The target was a CENP-V/GFA domain-containing protein from Alphaproteobacteria, possibly a single domain of a longer chain.

Target sequence: MTTVGNCLCGSIEVTCDSEPSEIIACHCTSCQAATGGVATYNIVMPETSCRVSKGTPKKFVENADSGESLERFFCGDCGSPIYSATPTFAGHLIIKAGLFLGLKNLKIVTNIFTKSAPEWAPRQKGIPESEGMPG

Its site combined strand residues, including Glu22, Ile24, Val44, Glu68, His92 and Thr110, with loop residues such as Phe89, Lys107 and the C-terminal Met133, Pro134 and Gly135. The partner was a helical minibinder of 80 residues.

Starting binder sequence: NKELERVYKELQEKIRRKVKSKANRDKLFFQAFISYREIVRLLENADEDDEEALREIEELAERKAREVVALIDEVARAEQ

Predicted structure:
């Protein structure tokens, strides 16, 4: 079953060969800044099963002091975040759940980096939380 | 499922014990978590009566765990 997600303006499409089901919510300050919101809501899929099928997102490279990088891809026309990738975790796309407006079976399975989560934003009760990574 | 969760927790403990850098631990925790969730999803969608499919999922789980262990050891060695 293929599933299609779109940015706000429709210039970018992401197609997954299977239906996404799980969201990881990341509350780190970079994720808040990148979205202008409380978190990123991420669907992590192998790149063999998901791809950008229409359009070409722009890239912003976020470098850490450790020399690792995170590449954030977004629509250059409307600003919608599309996905993130890191060379140190090659083979997976970290796709933004908001692209898939019609999916009803998406569930948050964990909240990470809750140490920096904004106090003004409630979170769903009963979902596991980690102050940093789940570890 | 209980065996899978036990292996996942052992991987987390190995990361905490052997990897000194927080940045490196965070990357490994993420990889271990994603690998674990992939196997959980496969088991949830598998037919309980399909012994061949369950065996293939178990073999994949073992392979992914070995890959994470190898990565933990590689990262720990590089920190020396």
């Amino acid at each position: 079953m293929t599933t299609v997600g779109n940015c706000l303006c429709g210039s970018i499409e992401v197609t997954c060969d299977s239906e996404p089901s799980e969201i990881i919510a990341c509350h780190c300050t970079s994720c808040q800044a990148a979205t202008g919101g409380v978190a990123t809501y991420n669907i992590v899929m192998p790149e063999t099963s998901c791809r950008v099928s229409k359009g070409t997102p722009k890239k912003f490279v976020e470098n850490a002091d450790s020399g690792e990088s995170l590449e954030r891809f977004f629509c250059g026309d409307c600003g919608s975040p599309i996905y993130s990738a890191t060379p140190t975790f090659a083979g997976h796309l970290i796709i933004k759940a908001g692209l898939f407006l019609g999916l009803k079976n998406l569930k948050i399975v964990t909240n990470i980096f809750t140490k920096s989560a904004p106090e003004w934003a409630p979170r769903q009760k009963g979902i596991p939380e980690s102050e940093g990574m789940p570890g | 499922n209980k065996e899978l969760e036990r292996v996942y927790k052992e991987l987390q403990e190995k990361i905490r014990r052997k990897v000194k850098s927080k940045a490196n631990r965070d990357k490994l925790f993420f990889q271990a978590f994603i690998s674990y969730r992939e196997i959980v999803r496969l088991l949830e969608n598998a037919d309980e009566d399909d012994e061949e499919a369950l065996r293939e999922i178990e073999e994949l789980a073992e392979r992914k765990a070995r890959e994470v262990v190898a990565l933990i050891d590689e990262v720990a060695r590089a920190e020396q």

The binder faced the site mainly through helix 2, with Phe29, Phe30, Phe33 and Ile34 against nonpolar groups, and Arg37 and Arg41 paired with the target's Glu22. All structures and outcomes here were computed, not measured in a laboratory. Each round made replacements in the template, the best design up to that point.

## Round 1: Q31I

When Q31I was introduced, predicted binding was essentially unchanged. The binder's Ile31 rested against the target's Phe89, as the glutamine had. A more hydrophobic side chain offered no evident advantage here, and the template was retained.

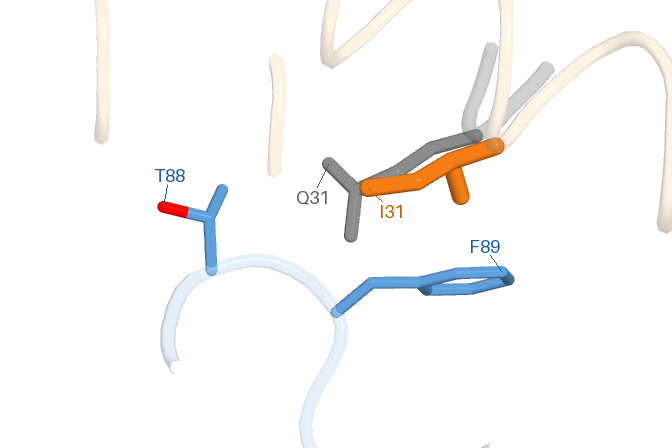
Q31I beside target Thr88 and Phe89, with the old side chain gray, the new one orange and target residues blue. Here and below, any dashes link polar atoms that lie close in one sampled model; the text counts only contacts that most of the models share.

## Round 2: D26T and F33D

The D26T/F33D variant lost much of its predicted affinity, and no reliable complex could be modelled. In the template, Asp26 had touched the target's Met133, and Phe33 its Ile24, Thr110 and Pro134. Putting a charge on that largely nonpolar patch was probably costly, although the two replacements were not separated.

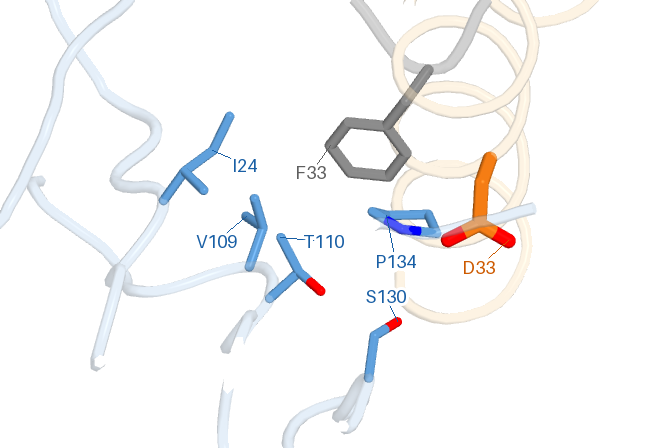
F33D with target Ile24, Thr110 and Pro134.

## Round 3: F30H

The F30H variant's predicted affinity decreased sharply, again without a dependable pose. The binder's Phe30 had lain among the target's Ile24, Phe89 and Met133. Histidine is also aromatic, but smaller and more polar, which suggested that this position needed a hydrophobic ring.

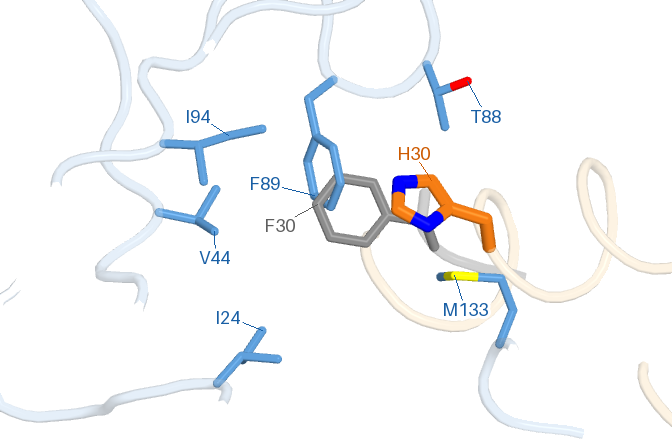
F30H amid target Ile24, Phe89 and Met133.

## Round 4: I34Y

With I34Y, computed binding came out stronger, and the variant became the template. Ile34 had packed against the target's Val44 and Phe89; tyrosine reached Val44 and His92 and hydrogen-bonded to the Val44 backbone. The binder's Phe30 exchanged target Met133 for His92, and its Lys27 gained Pro87. Longer reach, the new bond and this repacking may all have contributed.

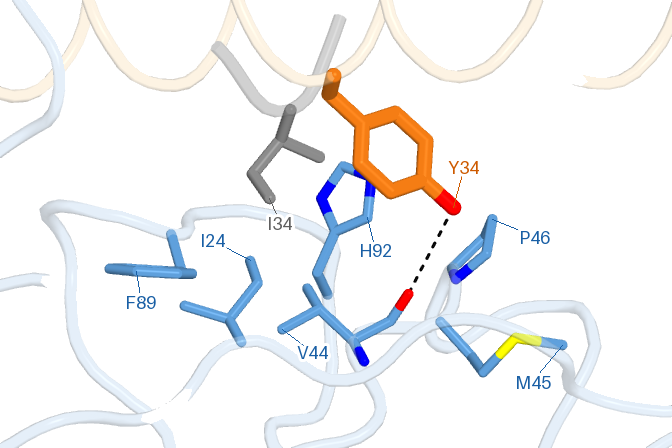
I34Y near target Val44, Phe89 and His92.

## Round 5: R16A and F29L

When R16A and F29L entered the template, predicted binding was weakened, and both were discarded. Arg16 had only grazed the target's Gly135, whereas Phe29 had covered Met133, Pro134 and Gly135. Leucine kept just Met133, and the binder's Gln12 and Tyr34 lost their hydrogen bonds to the target backbone. Reduced coverage of the target's tail was a plausible cause, though alanine may have shared the blame.

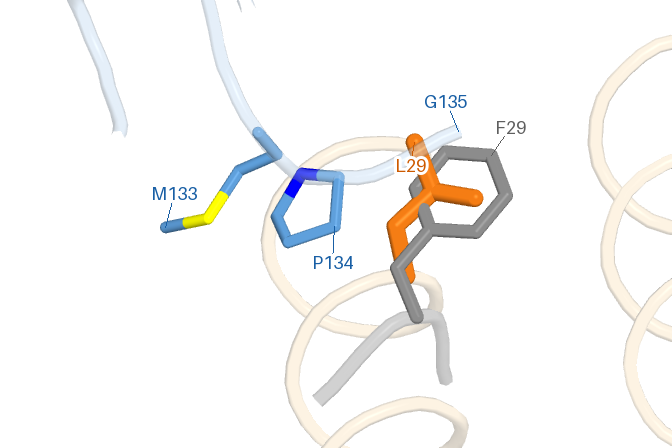
F29L facing target Met133, Pro134 and Gly135.

## Round 6: D26Y

The D26Y variant lost predicted affinity and was set aside. Tyrosine kept the aspartate's contact with target Met133, added Asp65 and Ser66, and hydrogen-bonded to Asp65. However, the binder's Gln12 lost its bond to the target's Pro134 backbone, and Phe29 lost Met133. The bulky ring seemed to gain peripheral contacts at the expense of more useful ones.

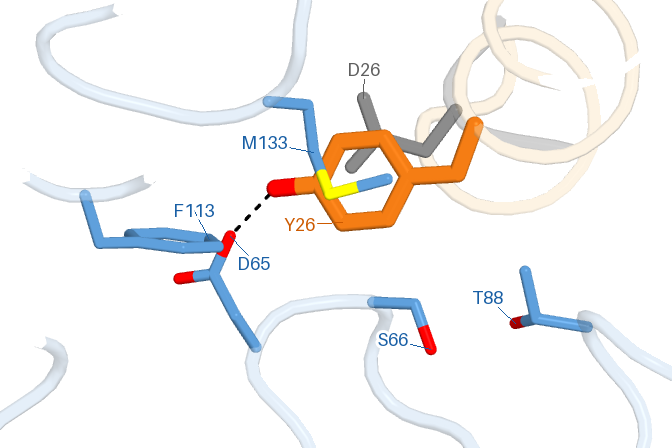
D26Y with target Asp65, Ser66 and Met133.

## Round 7: F33Y and E44P

The F33Y/E44P variant's predicted affinity fell steeply, so the template stood. Tyr33 preserved the phenylalanine's contacts with target Ile24, Thr110 and Pro134, while proline removed the salt bridge from the binder's Glu44 to the target's Lys107. Proline may also have distorted helix 2, but a penalty for the added hydroxyl could not be excluded.

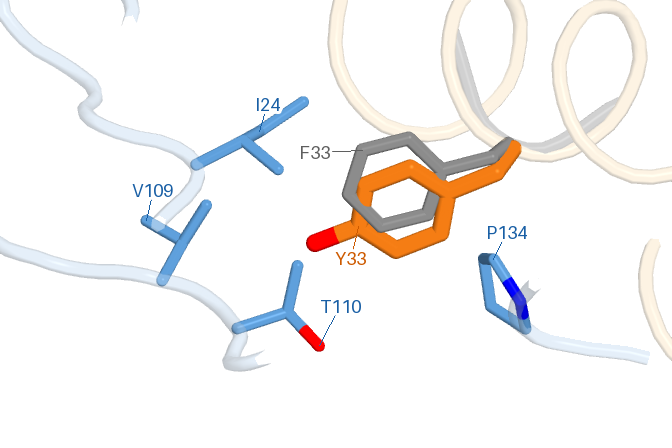
F33Y against target Ile24, Thr110 and Pro134.

## Round 8: D26L and F29H

With D26L and F29H, modelled binding came out far weaker, and neither was kept. Leu26 added target Thr88 to its Met133 contact; His29 retained Met133 and hydrogen-bonded to the Pro134 backbone, but no longer packed against Pro134 or Gly135. The pose shifted, drawing the binder's Phe30 off target Val44 and His92. The new contacts apparently could not offset this displacement.

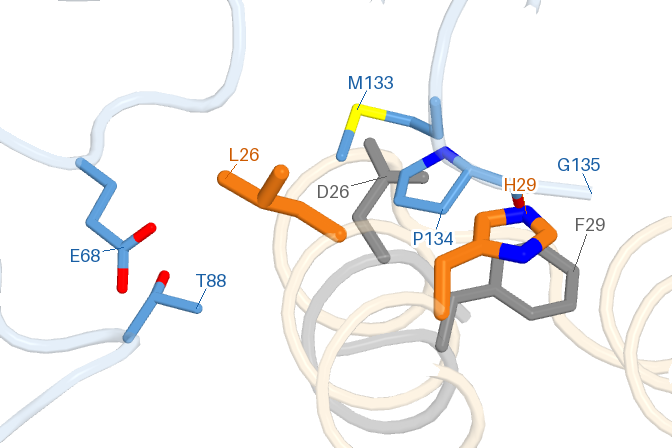
F29H and D26L near target Thr88, Met133 and Pro134.

## Round 9: Y8Q and Y34I

When Y8Q and Y34I were introduced, predicted binding was weakened, and the pair was dropped. Glutamine gave up Tyr8's marginal contact with target Pro134. Isoleucine returned to target Val44 and Phe89, forfeiting His92 and the backbone hydrogen bond. Since this undid the replacement of round 4, position 34 probably explained much of the loss.

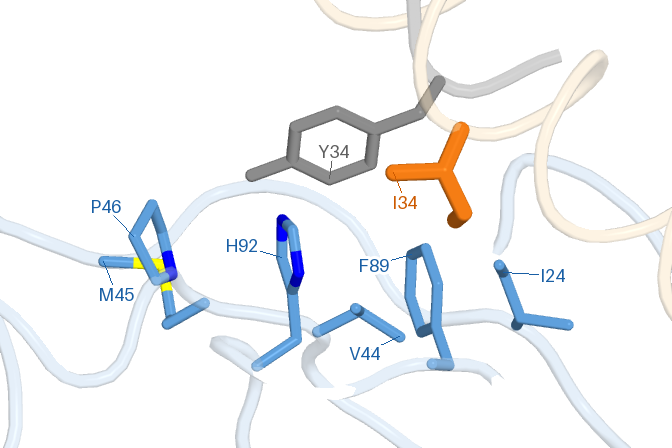
Y34I beside target Val44, Phe89 and His92.

## Round 10: R16H and A23R

The R16H/A23R variant lost predicted affinity and was not adopted. Both positions had scarcely reached the target before. Now His16 hydrogen-bonded to the backbone of target Gly135, while Arg23 bonded to the Ser66 backbone and formed a salt bridge with Glu68. The binder's Gln12 lost its bond to Pro134, but the contacts did not clearly explain the decline.

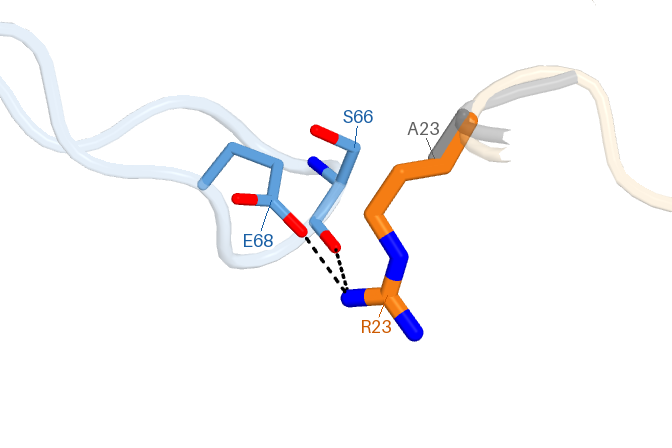
A23R with target Ser66 and Glu68.

## Round 11: F33H

The F33H variant's predicted affinity dropped greatly, leaving no trustworthy pose and the template unchanged. Made alone, this replacement showed what round 2 had only suggested: the binder's Phe33 was important in its own right. The surface formed by target Ile24, Thr110 and Pro134 appeared to suit a nonpolar ring much better than a polar one.

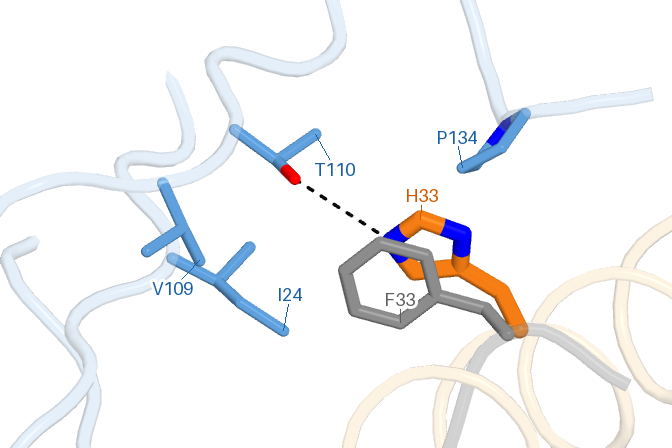
F33H opposite target Ile24, Thr110 and Pro134.

## Round 12: F29W and Y34M

With F29W and Y34M, predicted binding came out stronger, and this variant became the template. Tryptophan kept target Met133 and Pro134 and traded Gly135 for Phe89. Methionine only brushed Val44 and His92, without tyrosine's hydrogen bond.

The binder's Gln12 released the target's tail, but its Arg16 now bonded to the Pro134 backbone, and its Lys22 to those of Met133 and Gly135. The broad indole may have favored this arrangement, although neither replacement was tested alone.

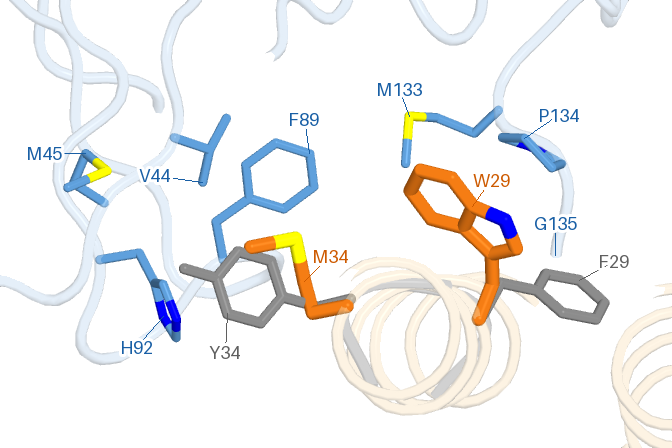
F29W and Y34M with target Val44, Phe89, His92, Met133 and Pro134.

## Round 13: V19A and S35A

When V19A and S35A were introduced, computed binding was essentially unchanged, and the template was kept. Neither binder position, 19 in a loop or 35 in helix 2, made lasting contact with the target before or after, which probably explained the tolerance.

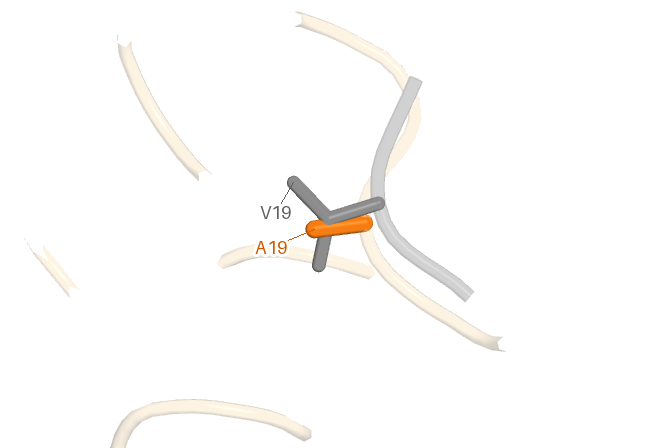
V19A, with no target residue near enough to be drawn.

## Round 14: D26Y and A65V

The D26Y/A65V variant lost predicted affinity and was not carried forward. Binder position 65, in helix 3, stayed clear of the target. Tyr26 still touched target Met133 but lacked the hydrogen bond that Asp26 made to the Gly135 backbone in this template, and the binder's Lys22 lost both its bonds to the tail. As in round 6, tyrosine seemed to disturb the hold on the C-terminus.

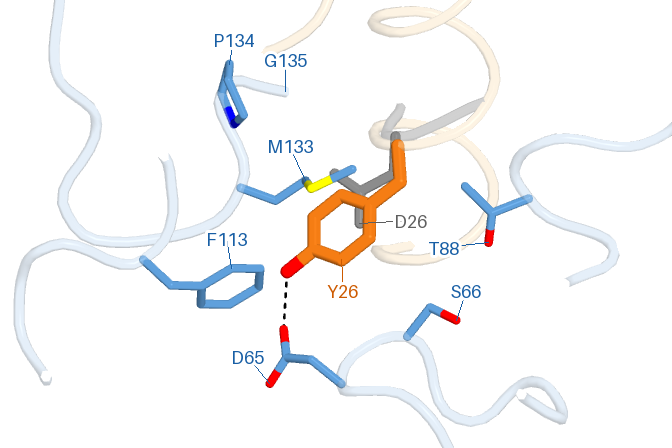
D26Y near target Met133, Pro134 and Gly135.

## Round 15: K22Y and R37H

The K22Y/R37H variant's predicted affinity decreased severely, with no credible complex, and it was abandoned. The binder's Lys22 had bonded to the target's tail, while its Arg37 had packed against Val109 and formed a salt bridge with target Glu22. Losing either long, positively charged side chain could have been responsible.

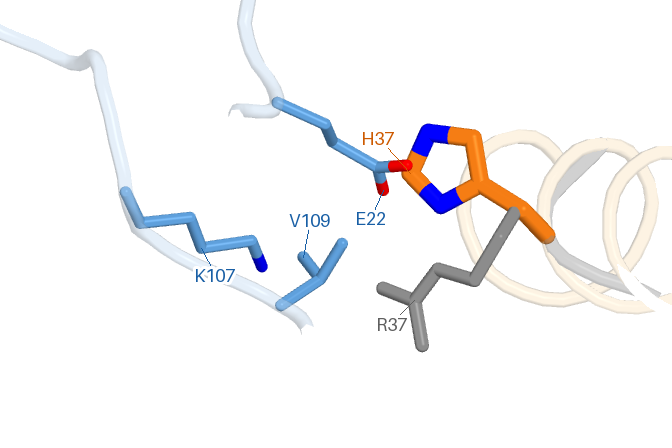
R37H laid onto the template's pose, with target Glu22, Lys107 and Val109.

## Round 16: E44Y

With E44Y, modelled binding came out weaker than for the template. The binder's Glu44 had paired with target Lys107 while lying near the like-charged Glu22; tyrosine made no persistent contact. The salt bridge was apparently worth more than relief from that repulsion.

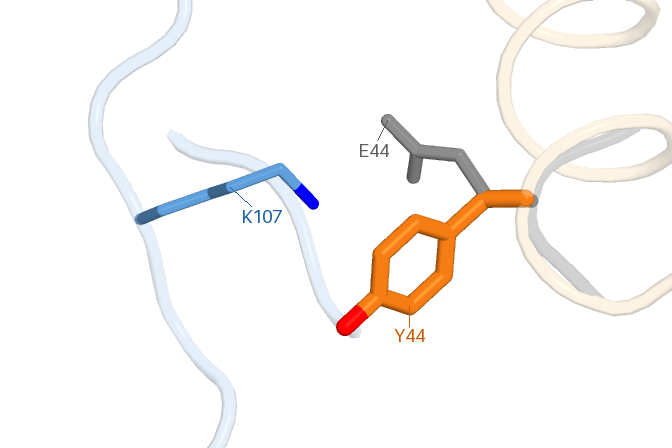
E44Y beside target Lys107.

## The design and its site

The best design was that of round 12, carrying F29W and I34M relative to the start. Its interface was modelled with confidence, and it was predicted to bind far better than the starting binder.

Final binder sequence: NKELERVYKELQEKIRRKVKSKANRDKLWFQAFMSYREIVRLLENADEDDEEALREIEELAERKAREVVALIDEVARAEQ

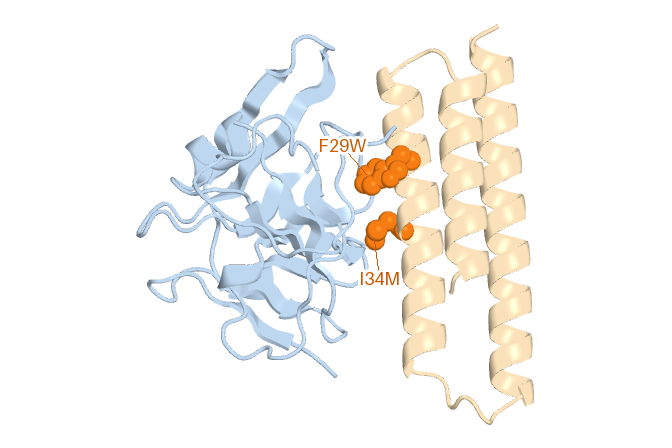
The final complex, with the target pale blue, the binder pale orange and side chains that differ from the start as orange spheres.

The predictions favored a hydrophobic, aromatic center on the binder's helix 2: Phe30 against target Val44, Phe89 and His92, Phe33 against Ile24 and Thr110, and a large ring at position 29 across Phe89, Met133 and Pro134. At position 34, tyrosine outperformed isoleucine, while methionine served alongside Trp29.

Charged side chains surrounded this center. The binder's Arg16, Lys22 and Asp26 hydrogen-bonded to the backbone of the target's tail. Its Lys27 paired with target Glu68, its Arg37 and Arg41 with Glu22, and its Glu44 with Lys107.

The models argued against histidine at binder positions 30 and 33 and tyrosine at 26 and 44. Less directly, they disfavored smaller side chains at 29, aspartate at 33 and proline at 44. New peripheral contacts did not pay when they came with a loosened hold on the target's C-terminus.